The target is an Asp23/Gls24 family envelope stress response protein from Candidatus Caldatribacterium: MNTEKSPGFIRLSTTTIAEVAARAAVHIEGVRDDFERLLKAVELFRGEDALPHGEKVPLEAQDLVVRLRITVSASAPSFFLVAQRVQRSVFDALYSRLGIVPSRVHVEVQNVDWSDLDGRG

The starting design is an 85-residue minibinder: MKELKGYKIIFEDENGNKIIQKLSPEQVINEIIEFFKLMGLISSEEDIEKLKKDIEEILDDLDDEEVKYDFSGKLGVKTLTIEKA

The predicted pose of the binder on its target:
Amino acid sequence: MNTEKSPGFIRLSTTTIAEVAARAAVHIEGVRDDFERLLKAVELFRGEDALPHGEKVPLEAQDLVVRLRITVSASAPSFFLVAQRVQRSVFDALYSRLGIVPSRVHVEVQNVDWSDLDGRG
Amino acid sequence: MKELKGYKIIFEDENGNKIIQKLSPEQVINEIIEFFKLMGLISSEEDIEKLKKDIEEILDDLDDEEVKYDFSGKLGVKTLTIEKA
Repeated sequence: MNTEKSPGFIRLSTTTIAEVAARAAVHIEGVRDDFERLLKAVELFRGEDALPHGEKVPLEAQDLVVRLRITVSASAPSFFLVAQRVQRSVFDALYSRLGIVPSRVHVEVQNVDWSDLDGRG
Repeated sequence: MKELKGYKIIFEDENGNKIIQKLSPEQVINEIIEFFKLMGLISSEEDIEKLKKDIEEILDDLDDEEVKYDFSGKLGVKTLTIEKA
């Protein structure tokens, strides 16, 4: 007698997903936030529903949306390019480290840091 | 007594990924000008000054509307939207 077998489901903490996203963003040239600020600035959604940190989601979860708010250096020639590189890095890191592909990654440039321009004097 | 306006620029790609910038009016103008330079749409100082004036007029007239530009996907962007923040 053969029965249908389901493969085991692996679940990830939404905290782990947010940590990978924040780590992918912190090293992008022009990003001025530290890791702790970026981690707090990650929001996760399934469709339109917010996912609090600490929740468990399956790896096969559909419609995962990641939103990240960043501060960029005023000396960056294009804030668009900084944000685009963050967006790409988050996609790549979630895939390479966790094996997940979000439906969308949104990056919001929320602040501009002008302190670099004062240092040229 | 003048009230300064805040604005939001939204770049959206073909897959719905968004880049959102909440900026002062001067920062919005500079970012749009830099984006058009990256797109290869403007390069001369005359083009830059005309675009700057066009953007200033758009921002003055938004009045809770949005303005949307369509692109062919260069730099991965489908649309650029300007809104009040």

The site on the target combines a helical surface, from Phe79 to Phe91, with a strand running through Val105, Val107 and Val109 and nearby loop residues such as Pro77 and Trp114. The binder pairs its second strand with the target's strand and lays its first helix beside the target's Phe79, Phe80 and Leu81. None of these binders has been made or tested; all structures and binding effects are computed. Every swap is in the binder, and each design is built from the running best and compared with it.

Following the swaps of glutamine 21 to leucine and glutamate 31 to glutamine, the binder is predicted to bind more tightly. Leu21, on the second strand, keeps the contact with the target's Val109 and adds Phe79. On the first helix, Glu31 hydrogen-bonded to the target backbone at Phe79 and Phe80, whereas Gln31 does so at Pro77 and Phe79. A nonpolar side chain and a neutral amide plausibly suit this oily patch, though either could account for the gain. Both are carried forward.

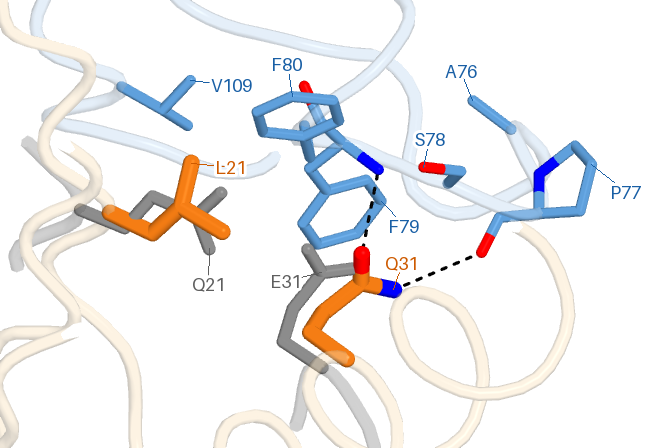
Glutamate 31 to glutamine and glutamine 21 to leucine near the target's Pro77, Phe79 and Val109, with old side chains gray, new ones orange and target residues blue. Dashes in these pictures mark polar contacts in a single prediction; the description keeps to bonds found in a majority of the models.

Changing glutamine 27 to leucine, aspartate 60 to lysine and glutamate 66 to glycine makes the modelled binder stick more tightly. Gln27, on the first helix, touched the target's Trp114; Leu27 also reaches Val112, probably burying more nonpolar surface. The other two positions make no lasting target contact, but could contribute indirectly. All three swaps join the running best.

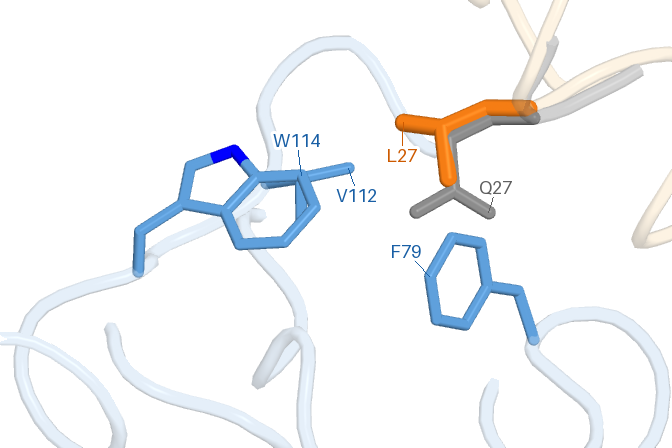
Glutamine 27 to leucine beside the target's Phe79, Val112 and Trp114.

Swapping leucine 21 to isoleucine, lysine 22 to tyrosine, leucine 23 to asparagine and glutamine 31 to valine greatly weakens predicted binding. Ile21 keeps the same partners, but Tyr22 gives up a salt bridge to the target's Glu108, and Asn23 leaves the target's Phe79. Valine has no polar side chain to preserve the hydrogen bonds of Gln31. Any of these losses could matter.

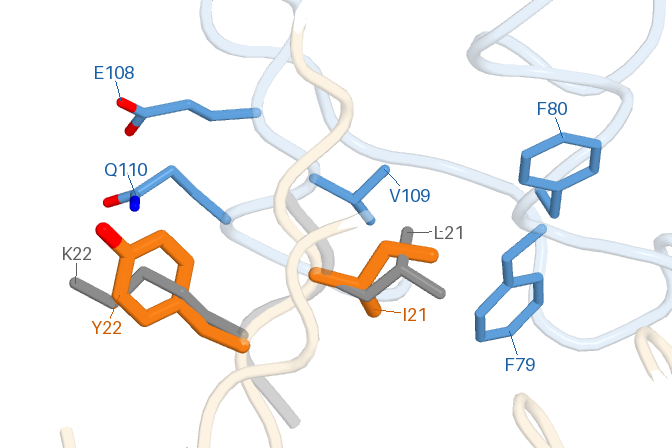
Lysine 22 to tyrosine and leucine 21 to isoleucine near the target's Phe79, Glu108 and Val109.

The likely effect of lysine 18 to leucine, glutamine 31 to arginine and leucine 38 to tyrosine is that binding gets much weaker. Leu18 preserves the strand's contacts, and Tyr38, on the first helix, adds the target's Ser78 to Leu81. Arg31, however, loses both hydrogen bonds, perhaps because it is too long for the space. The binder's Leu75 also loses its backbone bond to the target's Gln84.

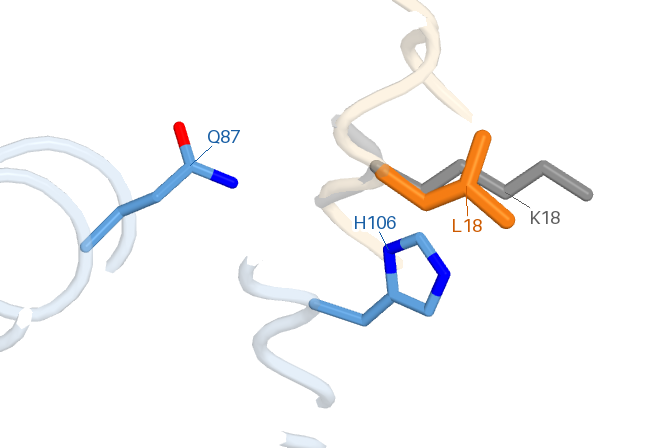
Lysine 18 to leucine beside the target's Gln87 and His106.

With glycine 16 to tyrosine, leucine 23 to phenylalanine and leucine 38 to threonine, the binder is expected to bind less tightly. Position 16 still only grazes the target, and Thr38 still meets its Leu81. Phe23 extends from the target's Phe79 to Val109 and Val112, but neighbouring Lys22 loses its salt bridge and strand pairing. The larger ring may gain contacts by displacing the end of the strand.

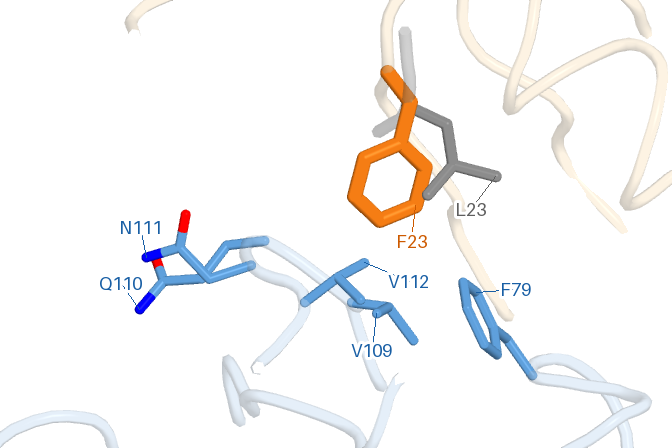
Leucine 23 to phenylalanine among the target's Phe79, Val109 and Val112.

Put simply, isoleucine 20 to leucine with glutamate 34 to serine leaves the modelled binder sticking about as before. Leu20 keeps the backbone bonds to the target's Val107 and Val109. Ser34, on the first helix, hydrogen-bonds to the target's Pro77, which Glu34 merely rested against, perhaps offsetting the bond Gln31 loses there. The salt bridge from Lys22 also disappears, suggesting that it is dispensable. The running best stands.

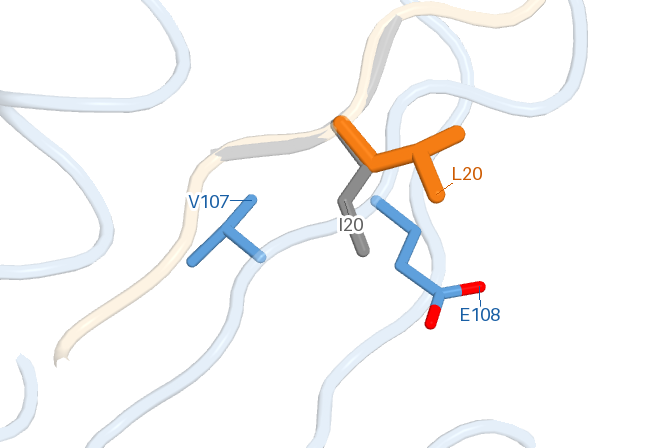
Isoleucine 20 to leucine beside the target's Val107 and Glu108.

Swapping isoleucine 9 to leucine, proline 25 to alanine, phenylalanine 35 to leucine and aspartate 63 to glycine improves predicted binding. Only position 35, on the first helix, steadily touches the target, and it meets Phe80 both before and after. The contacts do not explain the gain. All four swaps are carried forward.

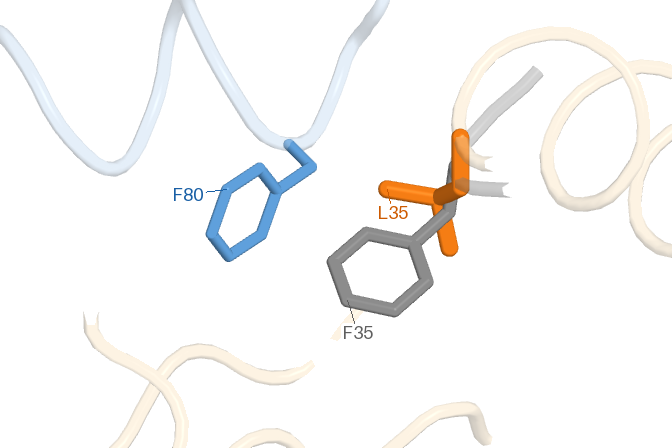
Phenylalanine 35 to leucine against the target's Phe80.

The likely effect of isoleucine 19 to valine and leucine 38 to isoleucine is that binding gets neither stronger nor weaker. Shorter Val19, on the second strand, keeps the target's Phe80 and Ala83 but no longer reaches Gln84 and Gln87, while Ile38 only brushes Ser78 and Leu81. The binder's Leu21 gains contact with the target's Phe80, which may compensate. Neither swap is kept.

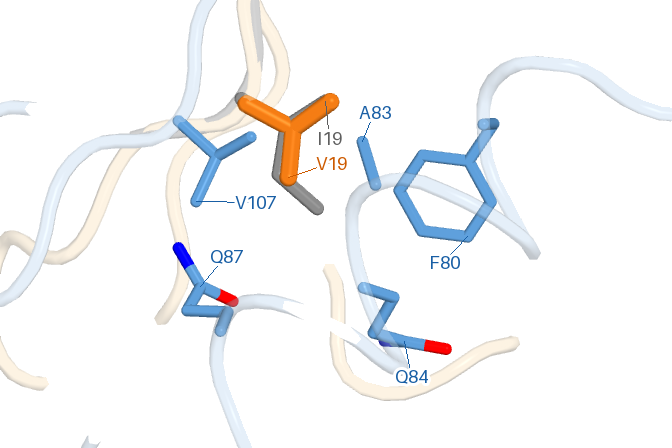
Isoleucine 19 to valine near the target's Phe80, Ala83, Gln84 and Gln87.

Following phenylalanine 11 to methionine and leucine 38 to tyrosine, the binder is predicted to bind less tightly. Met11, on the first strand, touches the target's Gln84 as well as Phe80, and Tyr38 stays on Leu81. The binder's Leu9 and Leu21 move onto Phe80, but its loop residues Leu75 and Val77 come away, and Leu75 loses its bond to Gln84. Loosening this loop may outweigh the new contacts.

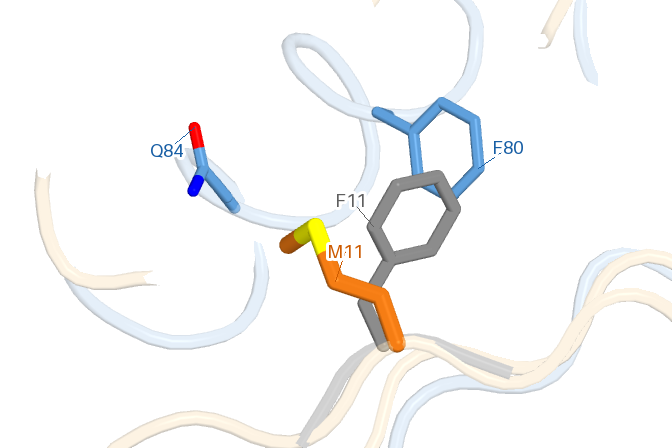
Phenylalanine 11 to methionine beside the target's Phe80 and Gln84.

Changing glycine 16 to valine, lysine 18 to arginine, isoleucine 20 to leucine and glutamate 34 to tyrosine leaves the modelled binder sticking much as before. Val16 settles against the target's Arg104 and Tyr34 adds its Ser78, while the Lys22 salt bridge is lost. Positions 18 and 20 keep their hydrogen bonds, which come from the backbone and so need no particular side chain. The running best is unchanged.

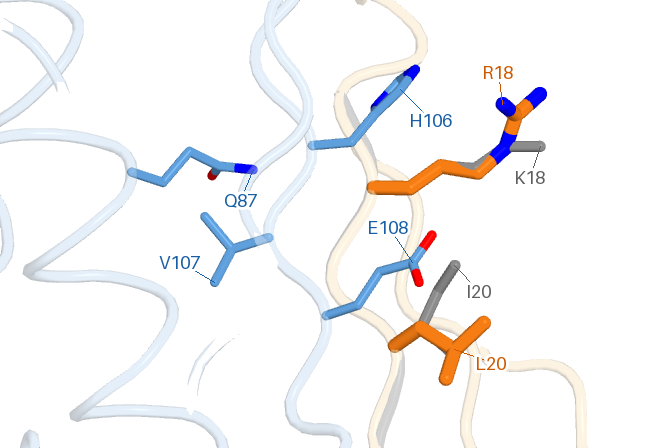
Lysine 18 to arginine and isoleucine 20 to leucine along the target's His106, Val107 and Glu108.

Swapping asparagine 17 to tyrosine, isoleucine 20 to arginine, lysine 22 to histidine and leucine 75 to tyrosine weakens computed binding. Asn17, on the second strand, touched the target's Phe91 and hydrogen-bonded to the Val105 backbone; Tyr17 touches more residues but loses that bond. Tyr75 leaves the target's Phe80. Arg20 and His22 preserve strand pairing, though without a salt bridge, so positions 17 and 75 are the likelier causes.

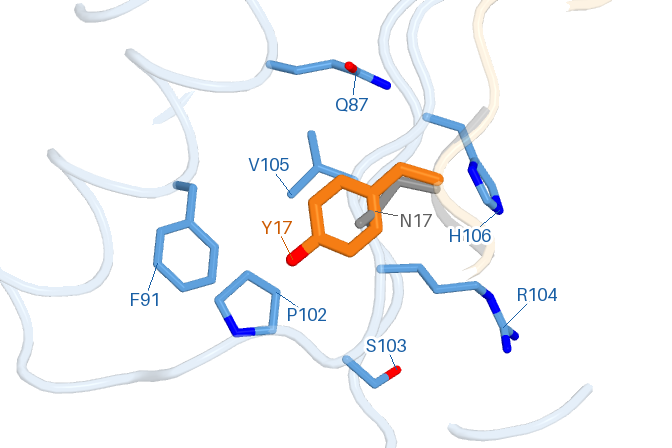
Asparagine 17 to tyrosine near the target's Gln87, Phe91, Arg104 and Val105.

The likely effect of leucine 23 to asparagine and glutamine 31 to asparagine is that binding gets much weaker. Asn31 retains an amide but is one carbon shorter, apparently too short to hydrogen-bond to the target's Pro77 and Phe79. Polar Asn23 scarcely reaches Phe79, and the binder's Leu27 loses contact with that ring too. Both swaps thus seem to erode the same patch.

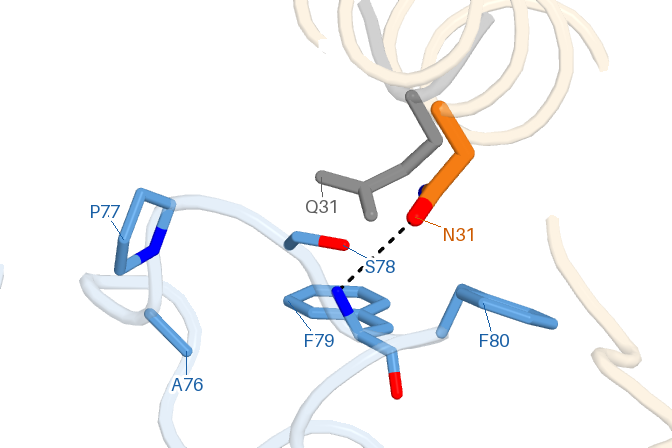
Glutamine 31 to asparagine beside the target's Pro77, Ser78 and Phe79.

With isoleucine 20 to phenylalanine, lysine 22 to threonine and glutamate 34 to tyrosine, the binder is expected to bind about as tightly as the running best, which stays. Phe20 maintains strand pairing, and Tyr34 rests on the target's Pro77 and Ser78. Thr22 loses both the salt bridge and the backbone bond to the target's Val109, so even that bond appears expendable in this setting.

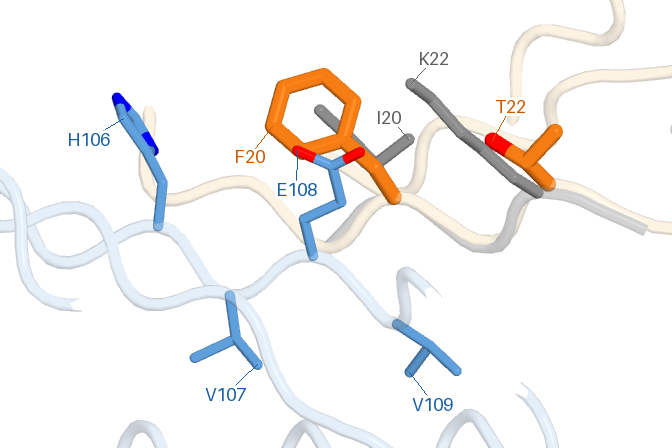
Isoleucine 20 to phenylalanine and lysine 22 to threonine along the target's Val107, Glu108 and Val109.

Together, asparagine 17 to tyrosine, leucine 27 to phenylalanine, glutamine 31 to alanine and leucine 38 to methionine make the modelled binder stick far less tightly. Tyr17, Phe27 and Met38 all touch more target residues than their predecessors. Yet Tyr17 again lacks the bond to the target's Val105, Ala31 makes no lasting contact, and Leu75 slips off the target's Phe80. Added bulk seems a poor substitute for well-placed hydrogen bonds.

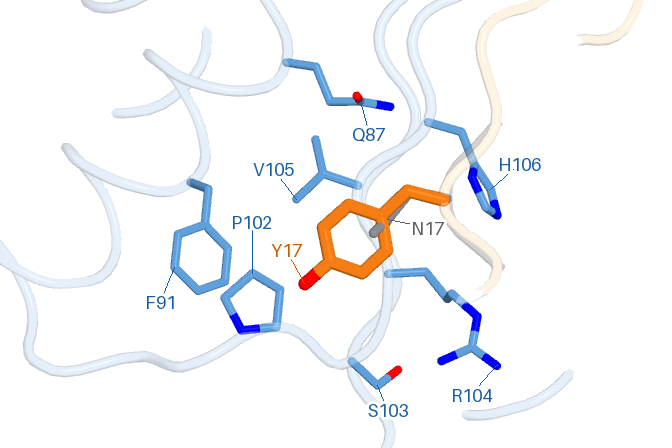
Asparagine 17 to tyrosine near the target's Phe91, Ser103, Arg104 and Val105.

Swapping asparagine 15 to phenylalanine and lysine 18 to glutamate has essentially no effect on predicted binding. Loop position 15 only skims the target near Arg104 with either side chain. Glu18 reverses a charge yet keeps the same contacts with the target's Gln87, His106 and Val107, as befits a position that hydrogen-bonds through its backbone. Neither swap is retained.

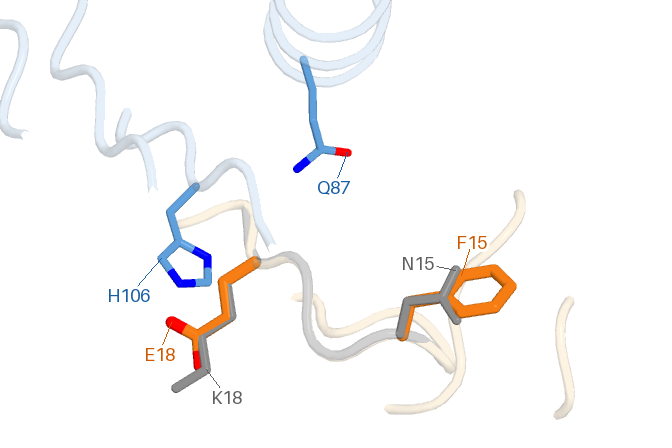
Lysine 18 to glutamate and asparagine 15 to phenylalanine, with the target's Gln87 and His106.

The likely effect of methionine 1 to leucine and isoleucine 19 to valine is that binding stays about the same. Leu1 drops the contact Met1 made with the target's Trp114, apparently a minor one. Val19 again retreats from the target's Gln84 and Gln87 while Leu21 picks up Phe80. The running best remains in place.

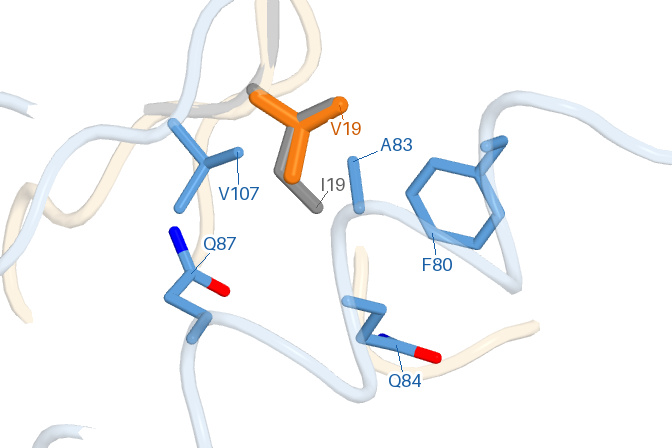
Isoleucine 19 to valine beside the target's Phe80, Ala83, Gln84 and Gln87.

Following leucine 21 to glutamate, leucine 27 to glutamate, glutamine 31 to asparagine and leucine 35 to phenylalanine, the binder is predicted to bind less tightly. Both glutamates lose contact with the target's Phe79, consistent with charge suiting that ring poorly, although Glu21 finds a hydrogen bond to the Phe80 backbone. Phe35 still meets Phe80, and Asn31 again misses the bonds glutamine made.

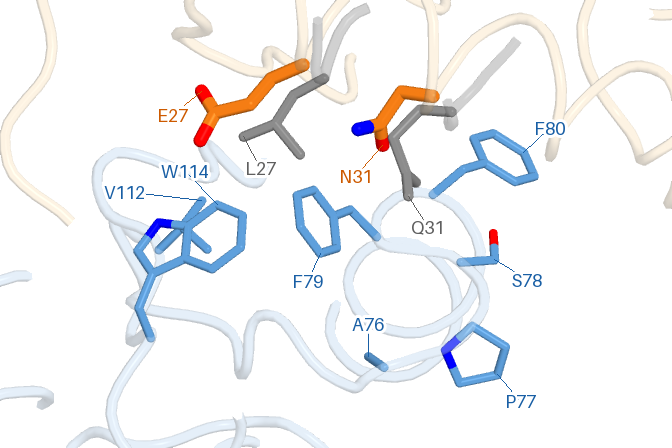
Glutamine 31 to asparagine and leucine 27 to glutamate near the target's Pro77, Phe79 and Trp114.

Changing asparagine 17 to aspartate, lysine 18 to arginine and valine 77 to alanine makes the modelled binder stick less tightly. Asp17 keeps a bond to the target's Val105 but leaves Phe91, and Arg18 behaves like lysine. The binder's Ala77 and Leu75 both lose the target's Phe80, even as Leu9 and Leu21 gain it. The cost probably comes from position 17, the loosened loop, or both.

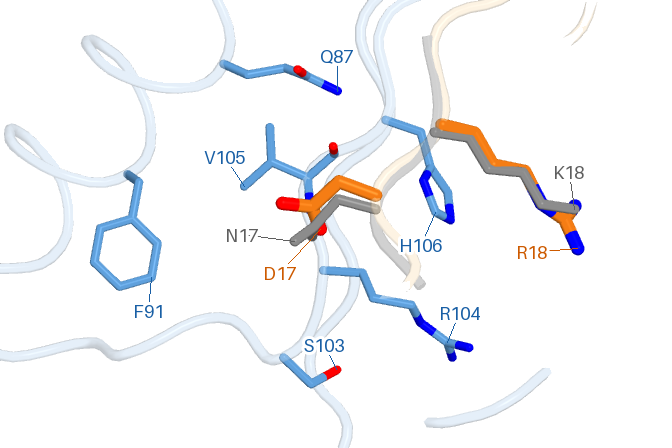
Lysine 18 to arginine and asparagine 17 to aspartate near the target's Phe91, Val105 and His106.

Swapping lysine 18 to glutamate and isoleucine 20 to glutamine leaves predicted binding essentially unchanged. Both residues keep their backbone bonds and their respective contacts with the target's His106 and Glu108, so this face of the strand appears to accept polar side chains readily. Neither swap is kept.

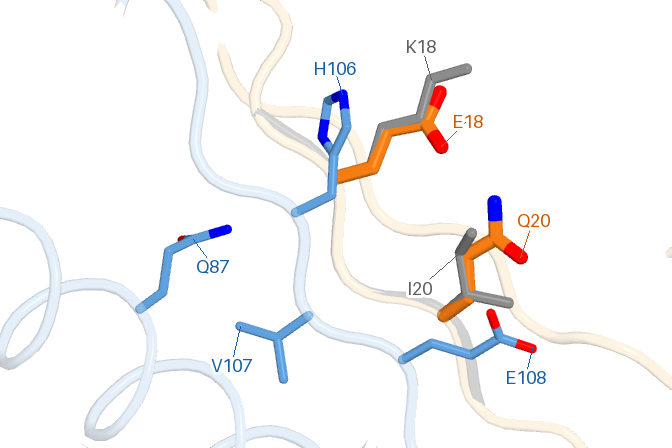
Lysine 18 to glutamate and isoleucine 20 to glutamine along the target's His106, Val107 and Glu108.

The best design overall carries Leu9, Leu21, Ala25, Leu27, Gln31, Leu35, Lys60, Gly63 and Gly66. It has a confidently modelled interface and is predicted to bind far better than the starting design.

Its sequence is: MKELKGYKLIFEDENGNKIILKLSAELVINQIIELFKLMGLISSEEDIEKLKKDIEEILKDLGDEGVKYDFSGKLGVKTLTIEKA

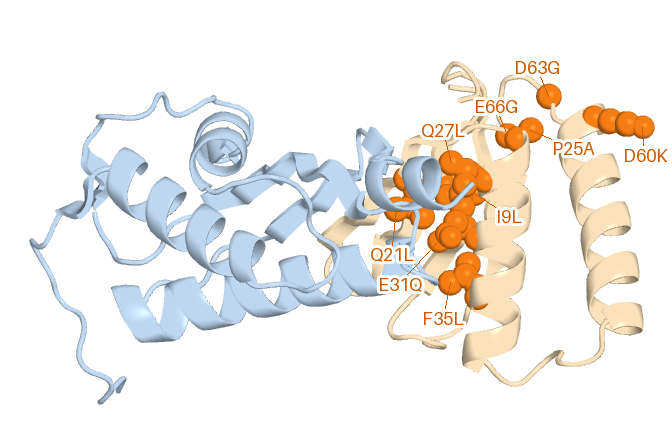
The whole final complex, with the target pale blue, the binder pale orange and side chains that differ from the start shown as orange spheres.

Against this target, the predictions favor a paired strand next to a nonpolar cover for the target's Phe79 and Phe80. Binder positions 18 and 20 supply backbone hydrogen bonds and tolerate varied side chains, and the salt bridge from Lys22 appears optional. Around Phe79, the models favor leucines at binder positions 21, 23 and 27. Around Phe80, they favor Phe11, isoleucine or valine at 19, Leu35, and the loop residues Leu75 and Val77. Leucine or isoleucine serves at 38, beside the target's Leu81.

The predictions also favor two amides on the binder: Gln31, which reaches the target backbone at Pro77 and Phe79, and Asn17, which bonds to Val105 while touching Phe91. Every design that replaces either fares worse, although always with other swaps present. The changes to avoid, on this computed evidence, are shortening or enlarging Gln31, replacing the leucines around Phe79 with polar or charged residues, pulling the binder's loop away from Phe80, and adding bulk at the expense of these hydrogen bonds.